# Side-chain swaps in a minibinder against a GyrI-like protein

A site that mixes aromatic, aliphatic and charged side chains poses a double problem: a binder must cover the nonpolar surface without stranding the charges away from water. The target here is a GyrI-like domain-containing protein from Bacillaceae, and the binder has 63 residues. All structures and binding effects are computed, and none has been tested experimentally.

Target sequence: MKHTIVERDAFQVAGIKKEISCDNEDKDIQLLWGEATKSGIADLLVQLNNGQINGLLAIYDNYNETQNTWDYWIATQFHGNVPDELSSFEVPPSRWVVFEVHGLIPEAIENVWKQIDSGWLPSNGYETADIASLEVYKEFYPYHSDSYSEIWVPIR

Starting binder: MKYKELSKEEQKEALKKYIKDPEELEQVLEDIFPTDKLTPWKRFYFYMVLYYAGANLREFVEN

In silico complex, binder last:
């Protein structure tokens, strides 16, 4: 898989969050994106973005093994005073494997995740860090088979 | 005829094979119609709904 290794200092994100069940993940994620687009929050997040990572982020954090849940965010990198309607948190400093994702989304994102989950990191000598993982959605051109997005997996 | 050129009722009929619950179908259609005026993020939402319902996205987009 085409990838690069980057290092980033800690950064703040702002967005909306939902606890999602792995048993109903697809539906929970769809509903949150529906809410974000209908409310205008997605457009607000695009306007707020002022960090090095451009676009909207899907963030998976705080896996709960007992309940089989994630905290899922629709967010953007933002430094400043966060509007009252949004939540925020700080992503710790980390190294990252940045996977290039080419093609129609969400299909292309799902296909790259499948390859990652097949043991790509240990097979390449990497250990996953216990912090958030990211999907990076730039202001994209969704009408082409060559659309570009990224998956950021934290490594030690 | 491209999906985006269909009337609302024609789009509803086309989506019935993917969205079986009539109330869900009406809600999705209300959220996305008219599809030719969707913002990029609302179009991303539409593609998620289709993909997770088992659709071939290529039937709804241009390459």
């Amino acid at each position: 898989m085409k990838h690069t290794i980057v290092e980033r200092d800690a950064f703040q994100v702002a967005g909306i969050k939902k606890e999602i069940s792995c048993d109903n993940e697809d539906k929970d994620i769809q509903l949150l994106w529906g809410e974000a687009t209908k409310s205008g929050i997605a457009d607000l997040l695009v306007q707020l973005n002022n960090g090095q990572i451009n676009g909207l982020l899907a963030i998976y954090d705080n896996y709960n093994e007992t309940q089989n849940t994630w905290d899922y965010w629709i967010a953007t990198q933002f430094h400043g005073n966060v509007p009252d309607e949004l939540s925020s948190f700080e992503v710790p400093p980390s190294r990252w494997v940045v996977f290039e994702v080419h093609g129609l989304i969400p299909e292309a994102i799902e296909n790259v995740w499948k390859q990652i989950d097949s043991g790509w990191l240990p097979s390449n000598g990497y250990e996953t860090a216990d912090i958030a993982s990211l999907e990076v959605y730039k202001e994209f051109y969704p009408y082409h088979s060559d659309s570009y997005s990224e998956i950021w997996v934290p490594i030690r | 005829m491209k999906y985006k050129e269909l009337s609302k009722e024609e789009q509803k009929e086309a989506l019935k094979k993917y969205i079986k619950d009539p109330e869900e179908l009406e809600q999705v259609l209300e959220d996305i119609f008219p599809t030719d005026k969707l913002t990029p993020w609302k179009r991303f939402y539409f593609y998620m709904v289709l993909y997770y319902a088992g659709a071939n996205l290529r039937e709804f987009v241009e390459n």

The binder's third helix lays W41, F44 and M48 against the target around its W33. Each variant is built on and compared with the current lead, initially the starting design. Swapped residues always belong to the binder.

## Variant 1: Y47W

Y47, in helix 3, only grazes target I105, P106, P142 and Y143. Tryptophan here is predicted to be deleterious. The variant has no reliable pose, so any explanation is tentative, but the larger ring may not fit.

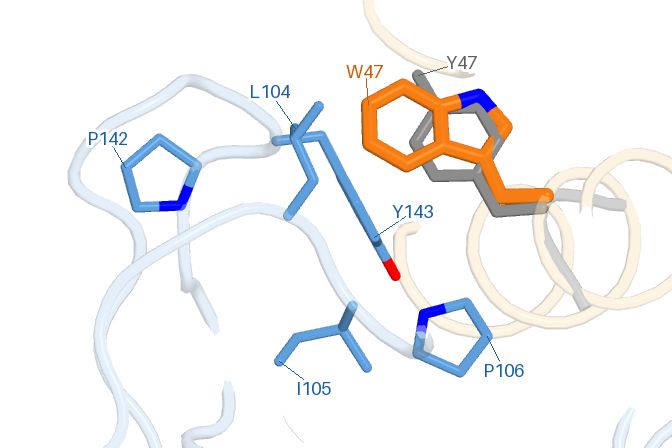
Y47W near target L104, I105, P106, P142 and Y143, with the old side chain gray, the new one orange and target residues blue. Each close-up shows one of several predicted models, with close polar atoms joined by dashes; some don't hold up in repeat predictions, and the text doesn't count them.

## Variant 2: E5K and E24D

Loop residue E5 has no consistent target contact, while E24 in helix 2 forms a salt bridge with target K27. The pair is superior by the score and becomes the current lead.

K5 also stays clear of the target, and the shorter D24 keeps the bridge. The pose shifts: binder Y3, D31 and Y45 gain packing on target L104, G34 and W33, respectively, while D31 loses its salt bridge to target K38. The new seating may explain the gain, but this variant cannot separate the swaps.

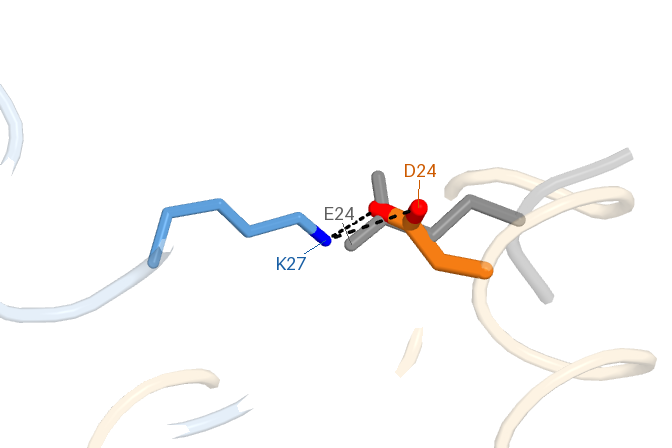
E24D beside target K27.

## Variant 3: Q27E

Q27, in helix 2, makes no lasting contact with the target. With glutamate, computed binding goes down sharply, and no dependable pose emerges. The contacts do not explain why.

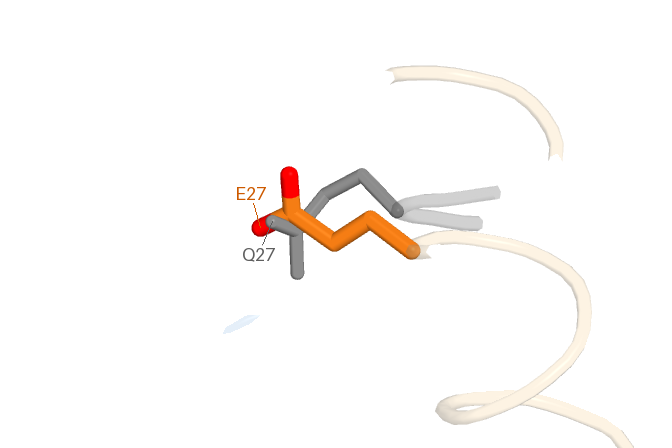
Q27E, with no target residue close enough to draw.

## Variant 4: V49R and R58K

V49 in helix 3 brushes target Q30, and loop residue R58 rests on target L104 and pairs with E107. The variant is far inferior by the score and cannot be placed with confidence. A long, charged arginine may crowd position 49, or lysine may replace R58 poorly.

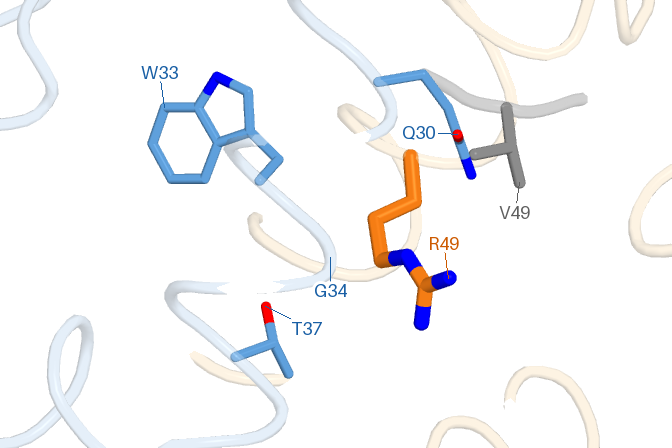
V49R near target Q30, W33, G34 and T37.

## Variant 5: F44L

F44, in helix 3, sits against target W33, I105, Y137 and F140. The leucine variant is predicted to bind more weakly.

L44 keeps the other partners but misses Y137. Binder Y45 also leaves target T37, and Y52 loses its packing and hydrogen bond with target E110. Leucine probably fills this aromatic pocket less completely, loosening the helix.

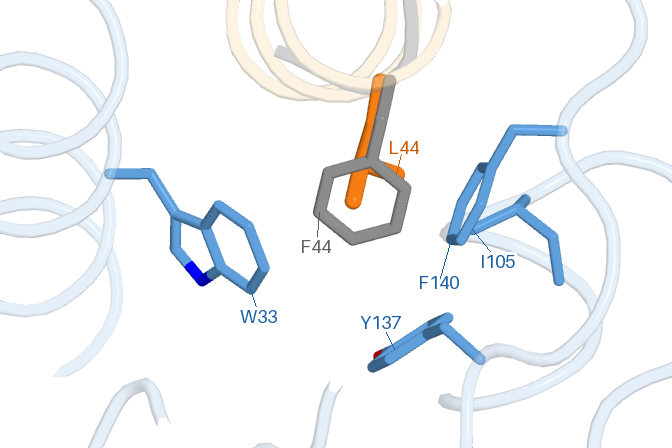
F44L among target W33, I105, Y137 and F140.

## Variant 6: D31E and R58E

D31 in helix 2 lies against target G34, while R58 contacts target L104 and E107. Together these swaps are predicted to be strongly deleterious.

E31 keeps G34 and reaches target K38, but E58 loses the salt bridge and scarcely meets L104. Repulsion from E107 may contribute, as may the longer side chain at 31.

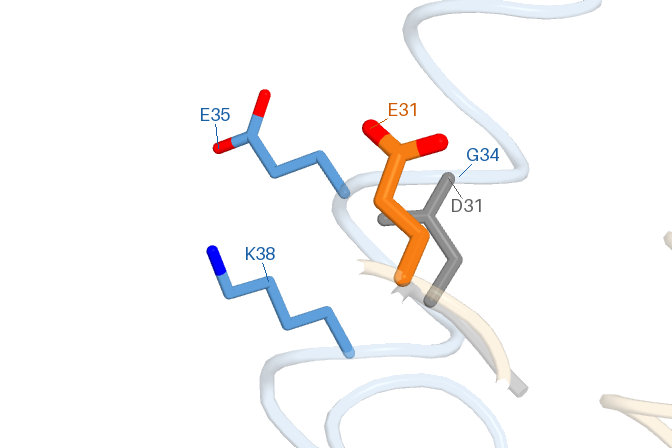
D31E near target G34, E35 and K38.

## Variant 7: F44I and M48A

F44 occupies the pocket beside target W33, and M48, a turn further along, covers target Q30 and W33. Computed binding falls steeply, leaving no trustworthy pose. Shrinking both side chains probably hollows out the nonpolar core, though their shares are unknown.

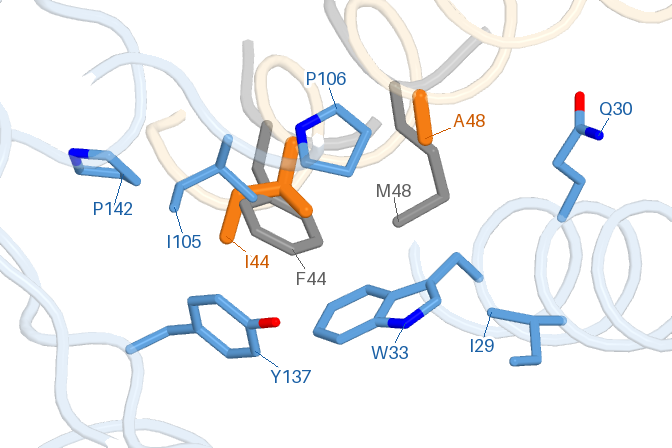
F44I and M48A near target I29, Q30, W33, I105, P106, Y137 and P142.

## Variant 8: Y3W

Y3, in the N-terminal loop, leans on target L104. Tryptophan makes the design far inferior by the score.

W3 holds no persistent target contact. Binder Y47 gains target Y143, but D31 and Y45 lose target G34 and T37, respectively. The indole may be unable to sit where tyrosine does.

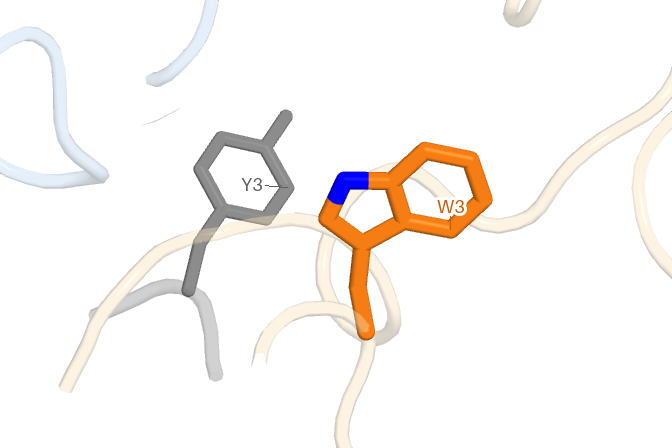
Y3W, with the old binder laid onto the new pose and no target residue close enough to draw.

## Variant 9: Y3L

Leucine next replaces the same tyrosine at target L104. This variant is predicted to bind much more weakly.

L3 keeps L104 and adds target Y143, while binder Y45 again leaves target T37. Taken with Y3W, this suggests that tyrosine's shape or hydroxyl matters beyond simply touching L104.

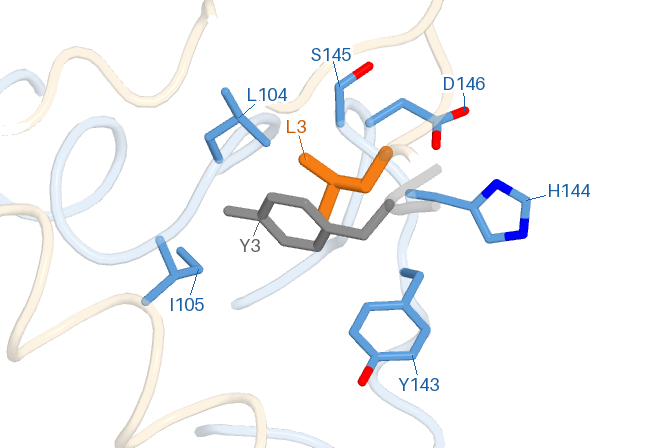
Y3L near target L104, I105, Y143, H144, S145 and D146.

## Variant 10: K42R

K42, in helix 3, packs against target T37. Arginine is predicted to be beneficial, and this variant becomes the current lead.

R42 keeps the same charge and partner. Its flat guanidinium group may cover the threonine better, but the contacts show no clear cause.

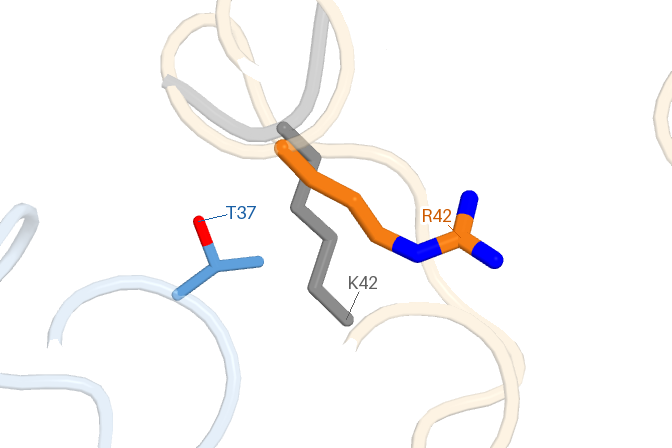
K42R beside target T37.

## Variant 11: D24E

This swap restores the starting glutamate where D24 pairs with target K27. Computed binding goes down by a large margin.

The bridge survives and binder E30 gains another with target K38, yet Y45 loses target T37. The shorter acid may seat the binder better, which suggests that E24D contributes to the gain in variant 2.

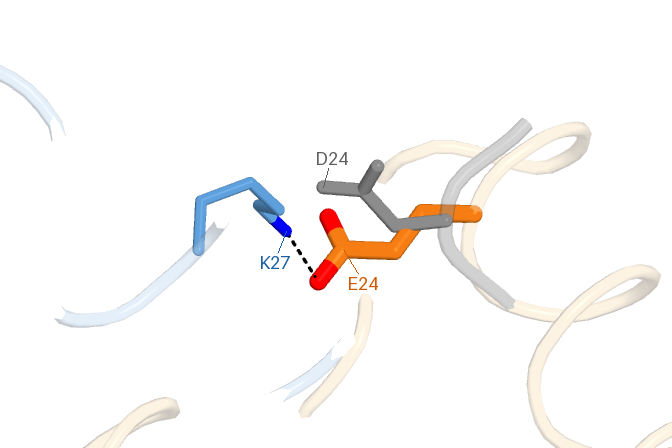
D24E beside target K27.

## Variant 12: V49R and R58K

These swaps recur, now alongside R42, with V49 skimming target Q30 and R58 contacting target L104 and E107. The pair is again predicted to be highly deleterious, with no credible pose. R42 does not rescue it, and either swap could be responsible.

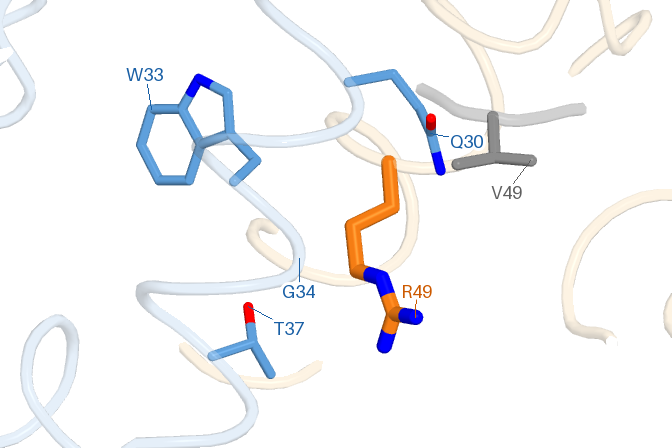
V49R with target Q30, W33, G34 and T37.

## Variant 13: D24S and D31E

D24 pairs with target K27, and D31 rests on target G34. The variant is markedly inferior by the score, and its pose is uncertain. Serine cannot form the salt bridge, a plausible cost, but E31 may also contribute.

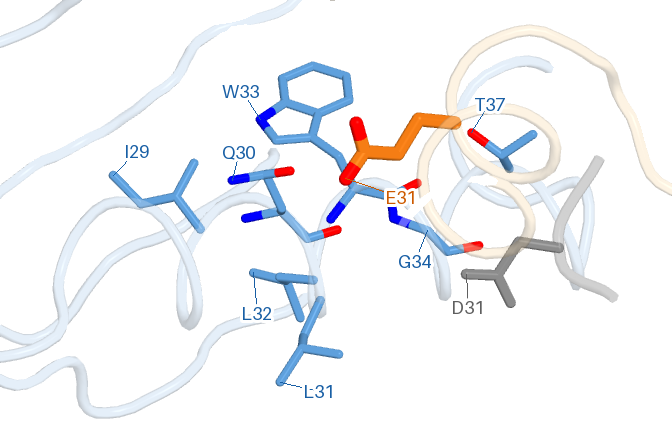
D31E, with the variant laid onto the earlier design's pose, near target I29, Q30, L31, L32, W33, G34 and T37.

## Variant 14: L57N and R58E

Loop residues L57 and R58 both cover target L104, and R58 also pairs with target E107. Much weaker binding is predicted, without a reliable pose. A polar asparagine probably shields L104 poorly, and the reversed charge may add to the cost.

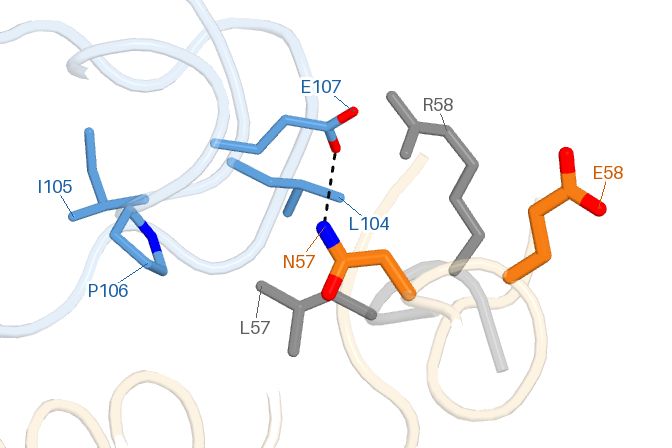
L57N and R58E near target L104, I105, P106 and E107.

## Variant 15: R43L and R58D

R43 in helix 3 lies on target P142 and Y143, while R58 meets target L104 and E107. The pair is predicted to be roughly neutral and is not carried forward.

L43 keeps both partners, whereas D58 loses the bridge and only grazes L104. Binder Y3 gains a backbone hydrogen bond with target P142, M1 loses one to target S145, and W41 loses target W33. Either the E107 bridge matters little or L43 offsets its loss.

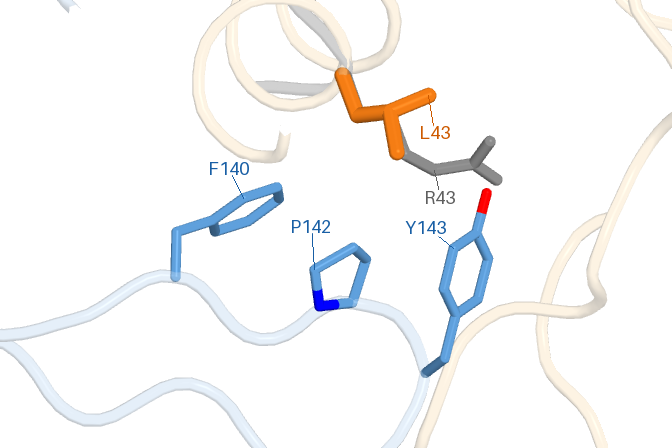
R43L near target F140, P142 and Y143.

## Variant 16: D31E and Y52R

D31 touches target G34. Y52, in helix 3, packs against target D26, Q30, P106 and E110 and hydrogen-bonds to E110. With both swapped, computed binding drops substantially.

E31 retains G34, but R52 merely brushes target D26, I29 and Q30, forming no salt bridge. Target Q30 exchanges binder M48 for Y45 and V49, and L57 leaves target L104. Losing tyrosine's ring and hydroxyl is a plausible cause, although D31E is never tested alone.

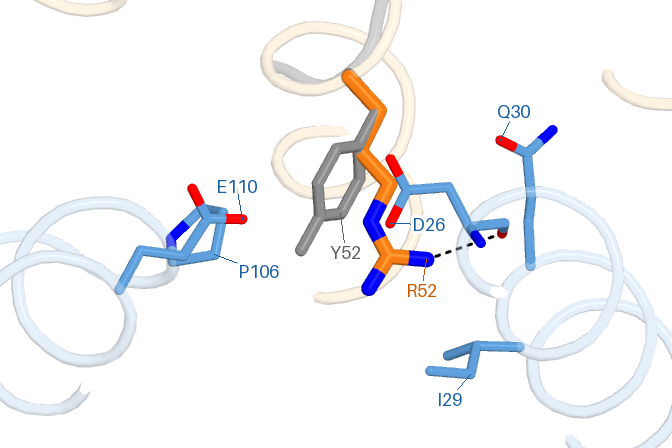
Y52R near target D26, I29, Q30, P106 and E110.

## What the target asks of a binder

The best design is variant 10, carrying E5K, E24D and K42R. It is far superior to the start by the score, and its predicted interface is confident.

Final binder: MKYKKLSKEEQKEALKKYIKDPEDLEQVLEDIFPTDKLTPWRRFYFYMVLYYAGANLREFVEN

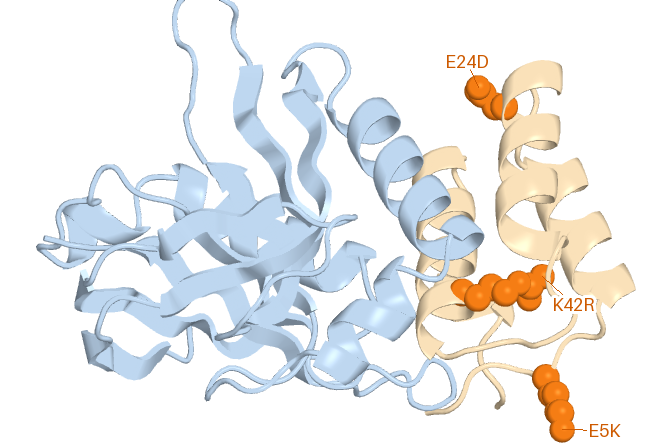
The final complex, with the target pale blue, the binder pale orange and side chains that differ from the start as orange spheres.

The predictions favor large nonpolar side chains on helix 3, with binder W41, F44, Y45 and M48 surrounding target W33. Binder Y51 and Y52 add rings against target P106 and hydrogen bonds to E110, while Y3, L57, R58 and V61 cover target L104. Of these positions, only 3 and 44 are tested singly, favoring tyrosine and phenylalanine, respectively.

At the polar edge, the models prefer aspartate at 24 for target K27 and arginine at 42 for target T37. Binder Y45's contact with T37 disappears in several inferior variants and may mark good seating.

The predictions argue against shrinking the core, tryptophan at 3 or 47, leucine at 3, and glutamate at 24 or 27. D31E, V49R, Y52R and L57N are suspect but appear only in pairs. An added contact or salt bridge does not by itself ensure tighter predicted binding.